The target is single-stranded DNA-binding protein from Lawsonella.

Target sequence: MTIPRIAGIFRLTRDPELRFTQSGKTVATLGLAASDSRKDESGNRQKLSTLFIEANLWGTPAEIVNNSCSKGDELYVAGTPYTEQWQDKNGNNRSTIKLHAYAVKPIQKPQDNNQQNNDVWGSQPSQDFGSIDQPPF

Starting binder: SDERRERLFRIFREFMRDQRRYMLRRAAEEAKGLSEPEAAALLRRYAKAFRKYEKMVREDFYALAQ

Predicted complex (target, then binder):
């Protein structure tokens, strides 16, 4: 049995954070939000639910996203969820669900007048298309 | 809606175009100094891995576009 994938259109809840691992690999942490809505009986849009999830993204894609994306930016994100576990300072076991992103694409904003965003994302090298240690290709 | 589906397919095509271009660049760099049989084998491995990745991403977009 495999862990299901999650994919969708998200917005950044904060600026990306880039860090380096002990092995020198780069990883970006992305705070993500997605919302569902529907029309109510009066025809008005009503927010049904919101997902907040933190994703990690590795390698060159992480550097690109960190350098060109900010809080509020819209992204396509696909990844595999996992549970992160730790003990808090009181000794209690804690857990949260996070996302290993294997595909991330910034989406052009309506007011973004940098024509190179589409070309920059398409022309920059990427050595790691997933955020797991074994890229899908 | 049709507009939503078209937007998603455009995102998919642009993403995969960029990933294919990057894959080819990586493969060419790694092929430097290899014999022709070694380079051909390397390119076949890259192509196979890329088809698998593209299928996975395509499935995600089709599910999202429903």
């Amino acid at each position: 049995m495999t862990i299901p994938r999650i994919a969708g259109i998200f917005r950044l809840t904060r600026d990306p954070e880039l860090r380096f691992t002990q092995s020198g690999k780069t990883v970006a942490t992305l705070g993500l939000a997605a919302s569902d809505s529907r029309k109510d009986e009066s025809g008005n849009r009503q927010k049904l639910s919101t997902l907040f999830i933190e994703a990690n993204l590795w390698g060159t894609p992480a550097e690109i996203v960190n350098n060109s994306c900010s809080k509020g930016d819209e992204l396509y994100v696909a990844g595999t969820p996992y549970t992160e576990q730790w003990q808090d300072k009181n000794g209690n076991n804690r857990s949260t669900i996070k996302l290993h992103a294997y595909a991330v694409k910034p989406i052009q904003k309506p007011q973004d007048n940098n024509q190179q965003n589409n070309d920059v994302w398409g022309s920059q090298p990427s050595q790691d298309f997933g955020s797991i240690d074994q890229p899908p290709f | 809606s049709d507009e939503r589906r078209e937007r998603l397919f455009r995102i998919f095509r642009e993403f995969m175009r960029d990933q294919r271009r990057y894959m080819l660049r990586r493969a060419a760099e790694e092929a430097k100094g290899l014999s022709e049989p070694e380079a051909a084998a390397l390119l076949r491995r890259y192509a196979k891995a890329f088809r698998k990745y593209e299928k996975m991403v395509r499935e995600d977009f089709y599910a999202l576009a429903q």

All structures and binding outcomes here are computed, not measured.

## Variant 1

Can you tell whether R7K/L8M/R21W/M56I improves or worsens predicted binding?

Result: It worsens it. Binder Lys7 keeps the salt bridge to target Glu74, Met8 still touches target Ile9, and Ile56 stays against target Arg5 and Tyr102, while Trp21 finds no lasting partner. The binder shifts, but the contacts don't explain the decline. The starting design stands.

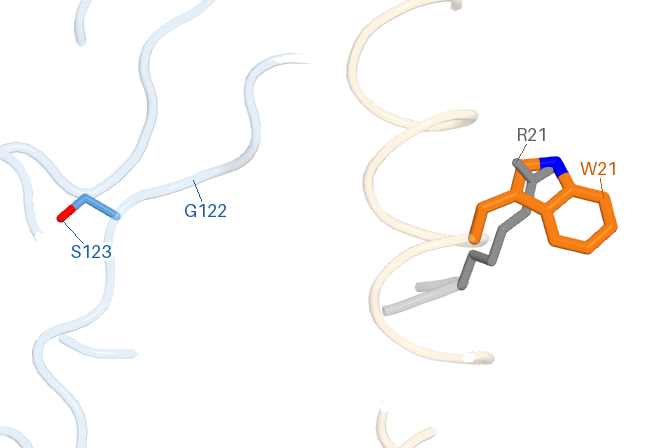
R21W near target Gly122 and Ser123, with the old side chain gray, the new orange and the target blue. Only one of the repeated predictions is pictured each time, with dashes for its possible hydrogen bonds; the discussion ignores those that don't recur across predictions.

## Variant 2

Does R17Y/D18L/R21I/D60N hurt or help predicted binding?

Result: It hurts badly, leaving no reliable placement. Binder positions 17 and 21 contribute little, but Asp18 pairs with target Lys105. Asp60, on the second helix, pairs with target Arg5, touches Ala7 and hydrogen-bonds to Tyr102. Neutralizing both acids probably explains the loss.

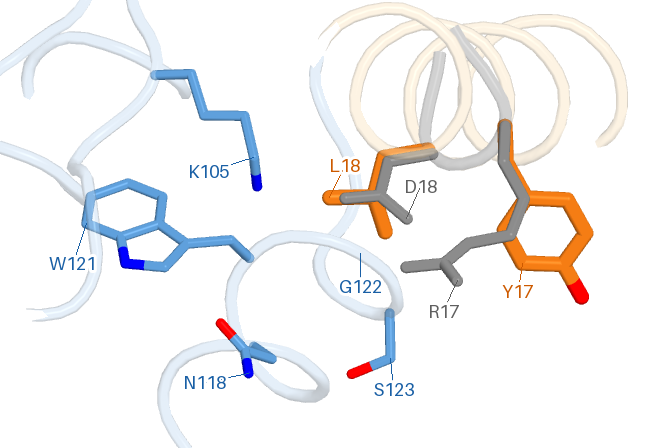
D18L and R17Y overlaid on the earlier pose, near target Lys105 and Trp121.

## Variant 3

In what direction, if any, does Q19Y/D60E move predicted binding?

Result: Sharply downward, with no dependable docking. Binder Glu60 keeps the charge but may be too long for Asp60's niche. Replacing Gln19, which rests against target Phe129, with a bulky ring could also be responsible.

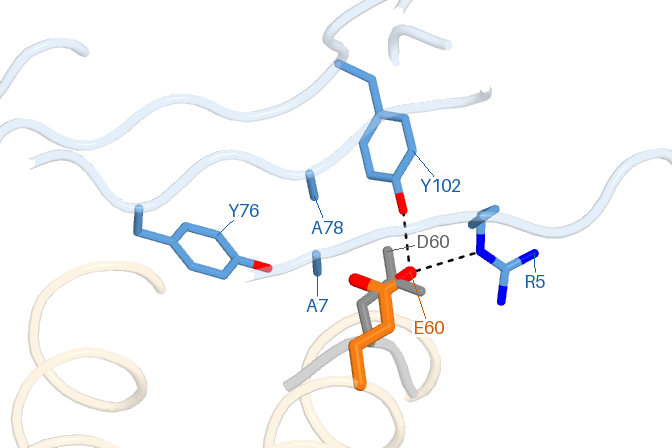
D60E among target Arg5, Ala7 and Tyr102.

## Variant 4

Suppose someone swaps in Y22A/R26K/A49M/Y53W. Is that an upgrade?

Result: Yes, a predicted upgrade, and it becomes the best design so far. Binder Trp53 preserves the tyrosine's hydrogen bond to the backbone of target Tyr102 and its contact with Phe137. Along the target's tail, Met49 trades Phe137 for Pro136, Lys26 meets Ser126, and Ala22 gives up its predecessor's contacts.

As the binder shifts, its Glu14 pairs with target Lys105 and its Phe15 gains target Tyr76 and Val104. Better seating on these strands may be the benefit, though no single edit can be credited.

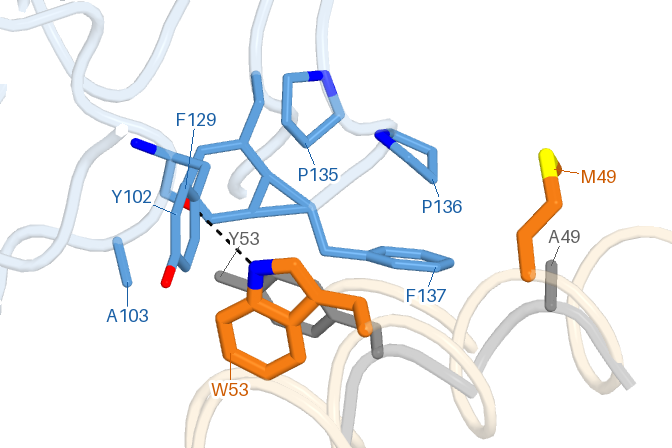
Y53W and A49M beside target Tyr102, Pro136 and Phe137.

## Variant 5

Is binding predicted to be better with R7A/K26H?

Result: No, worse. Binder Ala7 cannot pair with target Glu74, and His26 only grazes target Pro136. The binder moves, losing the bridge from its Asp18 to target Lys105 too. New contacts, including binder Lys52 with target Asp133, apparently fail to compensate.

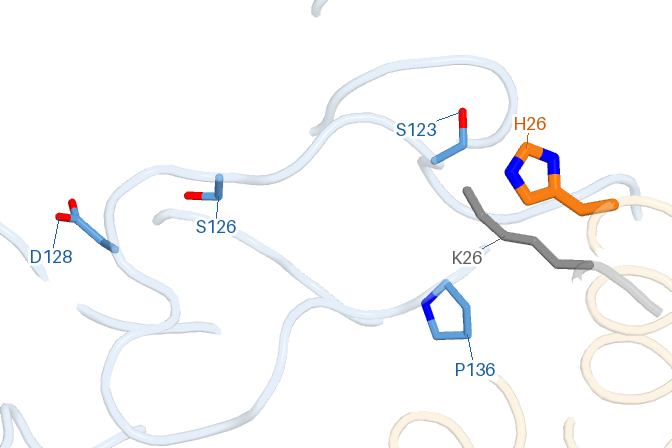
K26H near target Ser126 and Pro136.

## Variant 6

Can you tell whether E59D/D60I improves or worsens predicted binding?

Result: It worsens it greatly, and no trustworthy complex emerges. Binder Glu59 and Asp60 both pair with target Arg5. Shortening one acid and making the other hydrophobic plausibly leaves that arginine poorly partnered.

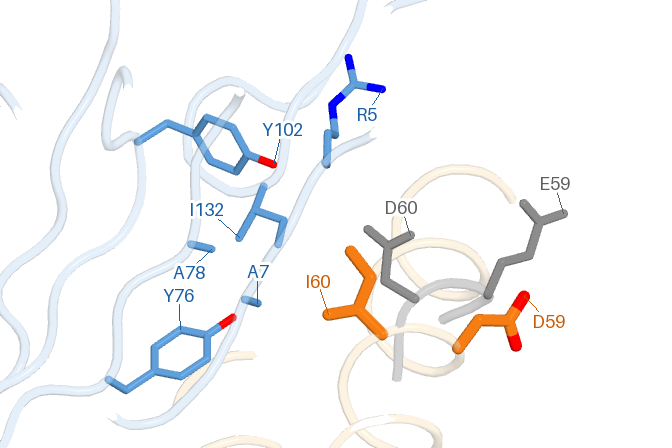
D60I and E59D near target Arg5 and Tyr102.

## Variant 7

Does M56F/D60Y hurt or help predicted binding?

Result: It hurts severely, leaving the placement uncertain. Flexible binder Met56 lies against target Arg5 and Tyr102, a helical turn from Asp60. Rigid rings at both positions may crowd this patch, besides removing a negative charge.

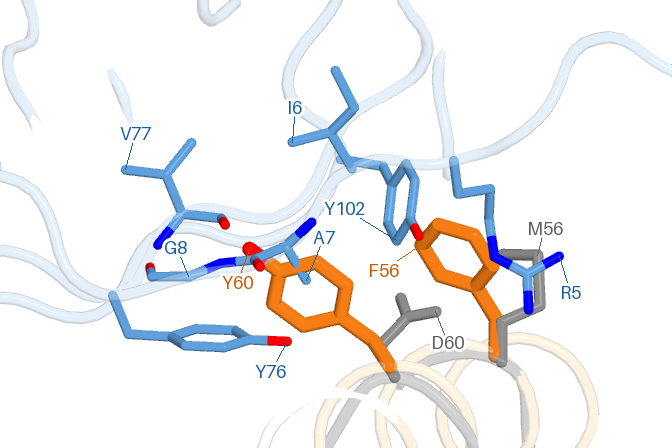
D60Y and M56F overlaid on the earlier pose, near target Arg5 and Tyr102.

## Variant 8

Which way, if any, does R21I/M23I move predicted binding?

Result: It stays about level, so the edits are not kept. Binder position 21 has no stable partner before or after. Binder positions 23 and 50 both lose touch with target Phe137, suggesting that these tail contacts are dispensable.

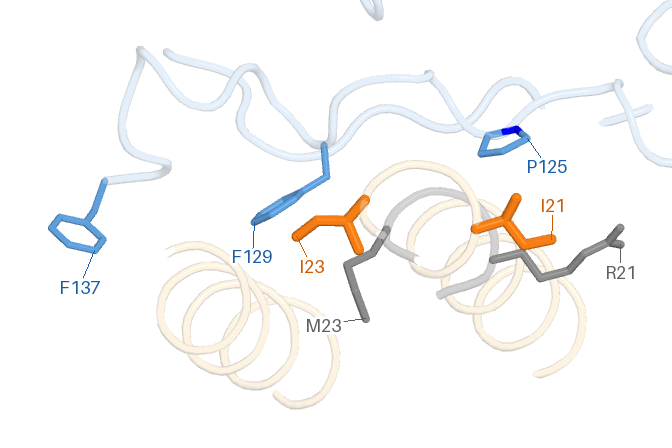
M23I and R21I with target Pro125, Phe129 and Phe137.

## Variant 9

Suppose someone swaps in Q19Y/K26Y. Is that an upgrade?

Result: No, a large predicted downgrade, without a convincing docked structure. Binder Gln19 only brushes target Phe137, and Lys26 rests on target Ser126, so the lost contacts explain little. Q19Y also appears in variant 3, hinting that a ring fits poorly there, but it is never tested alone.

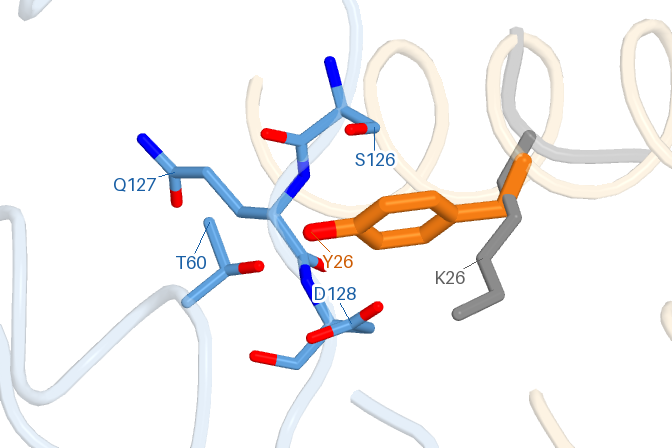
K26Y overlaid on the earlier pose, near target Ser126 and Asp128.

## Variant 10

Is binding predicted to be better with R25F/M56I/D60E/L64W?

Result: No, much worse, with no settled placement. Binder Arg25 has no regular partner to lose, and variant 1 still docks with Ile56. Suspicion falls on the lengthened acid at 60 and on Trp64, which may be too large for Leu64's place against target Gly8 and Tyr76.

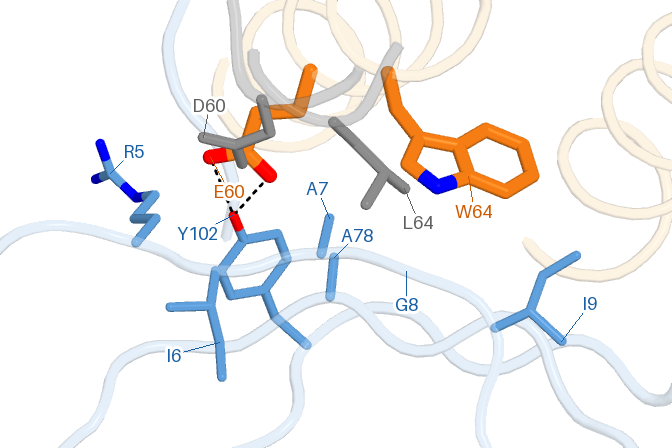
D60E and L64W near target Arg5, Gly8 and Tyr102.

## Variant 11

Can you tell whether Y46H/D60W improves or worsens predicted binding?

Result: It worsens it drastically, and the docking becomes unreliable. Binder Tyr46 touches target Phe137, but the likelier cause is at 60, where a large, uncharged tryptophan cannot reproduce the salt bridge to target Arg5.

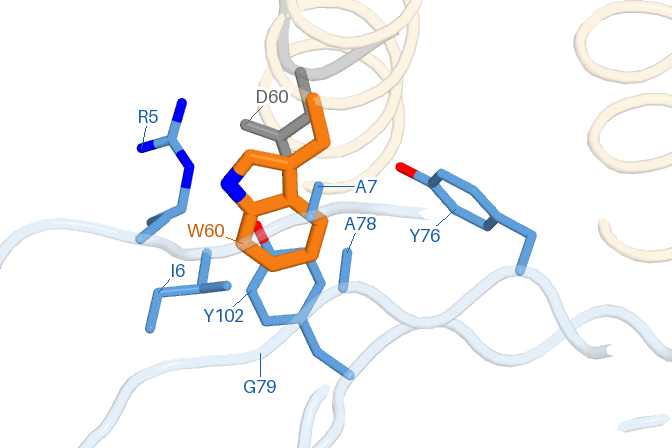
D60W overlaid on the earlier pose, among target Arg5, Ala7 and Tyr102.

## Variant 12

Does F15W/F61M hurt or help predicted binding?

Result: It hurts greatly. Binder Trp15 keeps target Tyr76 and Lys105 but loses Ala103 and Val104, while Met61 loses the contact Phe61 makes with target Tyr76. The binder shifts, its Arg4 taking over target Glu74 from Arg7 and its Leu8 leaving target Ile9. Extra bulk at 15, the missing ring at 61, or both may unseat it.

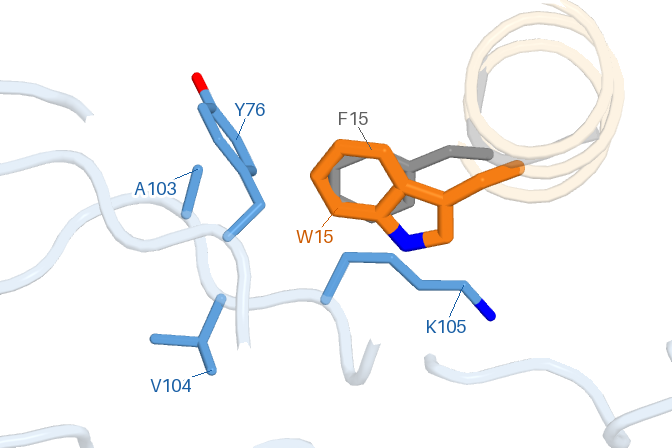
F15W beside target Tyr76 and Lys105, with the old binder laid onto the new pose.

## Variant 13

In what direction, if any, does F15L/Q19S move predicted binding?

Result: Upward, making this the best design so far. Binder Leu15 holds target Tyr76 and Lys105, and Ser19 gives up only a glancing contact. Binder Ile11 now reaches Tyr76 and Lys105 as well, although Glu14 loses its bridge to that lysine.

Like Trp15, Leu15 loses target Ala103 and Val104, so those contacts seem optional. Smaller side chains may let the first helix settle better, but the two edits cannot be separated.

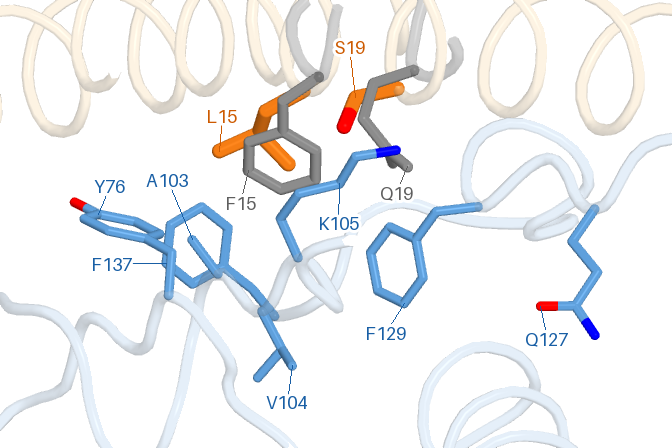
F15L and Q19S with target Tyr76, Lys105 and Phe137.

## Variant 14

Suppose someone swaps in R7F/F61D. Is that an upgrade?

Result: No, a steep predicted downgrade, with no credible placement. Binder Phe7 cannot form a salt bridge with target Glu74, and Asp61 puts a charge where a ring meets target Tyr76. Either mismatch could be costly.

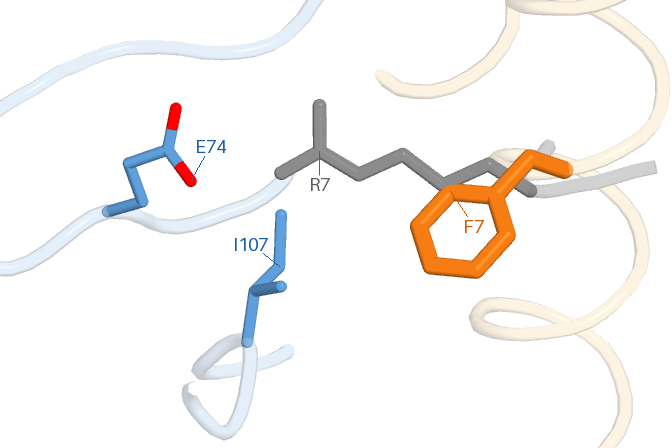
R7F overlaid on the earlier pose, near target Glu74 and Ile107.

## Variant 15

Is binding predicted to be better with R7N/R25Y?

Result: No, worse. Neutral binder Asn7 loses target Glu74, while the previously unengaged position 25 gains target Gln124 and Pro125. Touching the tail seems a poor exchange for the salt bridge.

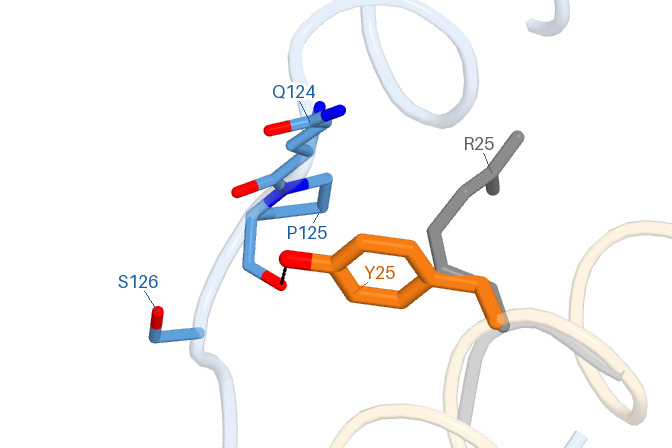
R25Y beside target Gln124 and Pro125, with the old binder laid onto the new pose.

## Variant 16

Can you tell whether R7K/E14S/D60H/L64V improves or worsens predicted binding?

Result: It worsens it markedly, leaving the docking unresolved. Binder Lys7 can pair with target Glu74, as variant 1 shows, and Glu14 hardly touches target Lys105. More probably, His60 fails to partner target Arg5, or the shorter Val64 falls short of target Gly8 and Tyr76.

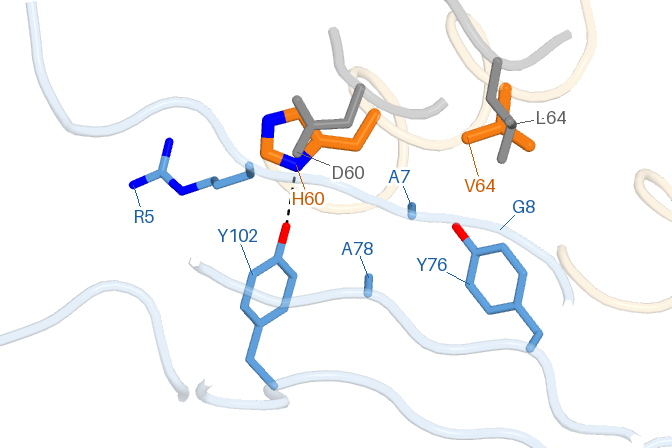
D60H and L64V near target Arg5, Gly8 and Tyr76.

## What the target wants

The best design overall is variant 13, carrying F15L/Q19S/Y22A/R26K/A49M/Y53W. Its modelled interface is confident, and its predicted binding is far better than the starting design's.

Final binder: SDERRERLFRIFRELMRDSRRAMLRKAAEEAKGLSEPEAAALLRRYAKMFRKWEKMVREDFYALAQ

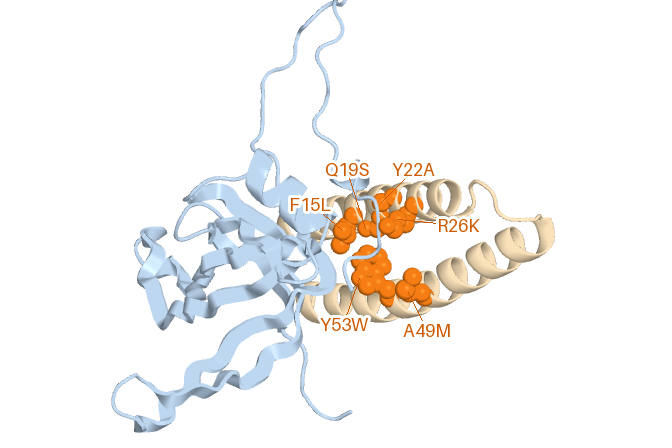
The final complex, with the target pale blue, the binder pale orange and changed side chains as orange spheres.

The predictions favor hydrophobic packing on the target's strands, flanked by complementary charges. Binder Ile11, Leu15, Phe61 and Leu64 gather around target Tyr76, while Leu8 covers target Ile9, and Met56 and Val57 lie against target Tyr102. At binder position 53, tryptophan or tyrosine supplies a hydrogen bond to that tyrosine's backbone.

For charges, they favor binder Arg7 opposite target Glu74, Asp18 opposite target Lys105, and Glu59 and Asp60 opposite target Arg5. Every variant replacing Asp60, even with glutamate, loses reliable docking, though each also carries other edits.

They argue against removing these charges, losing the ring at binder position 61, placing bulkier rings at 15, 19 or 64, and trading contacts on the folded strands for contacts on the target's tail.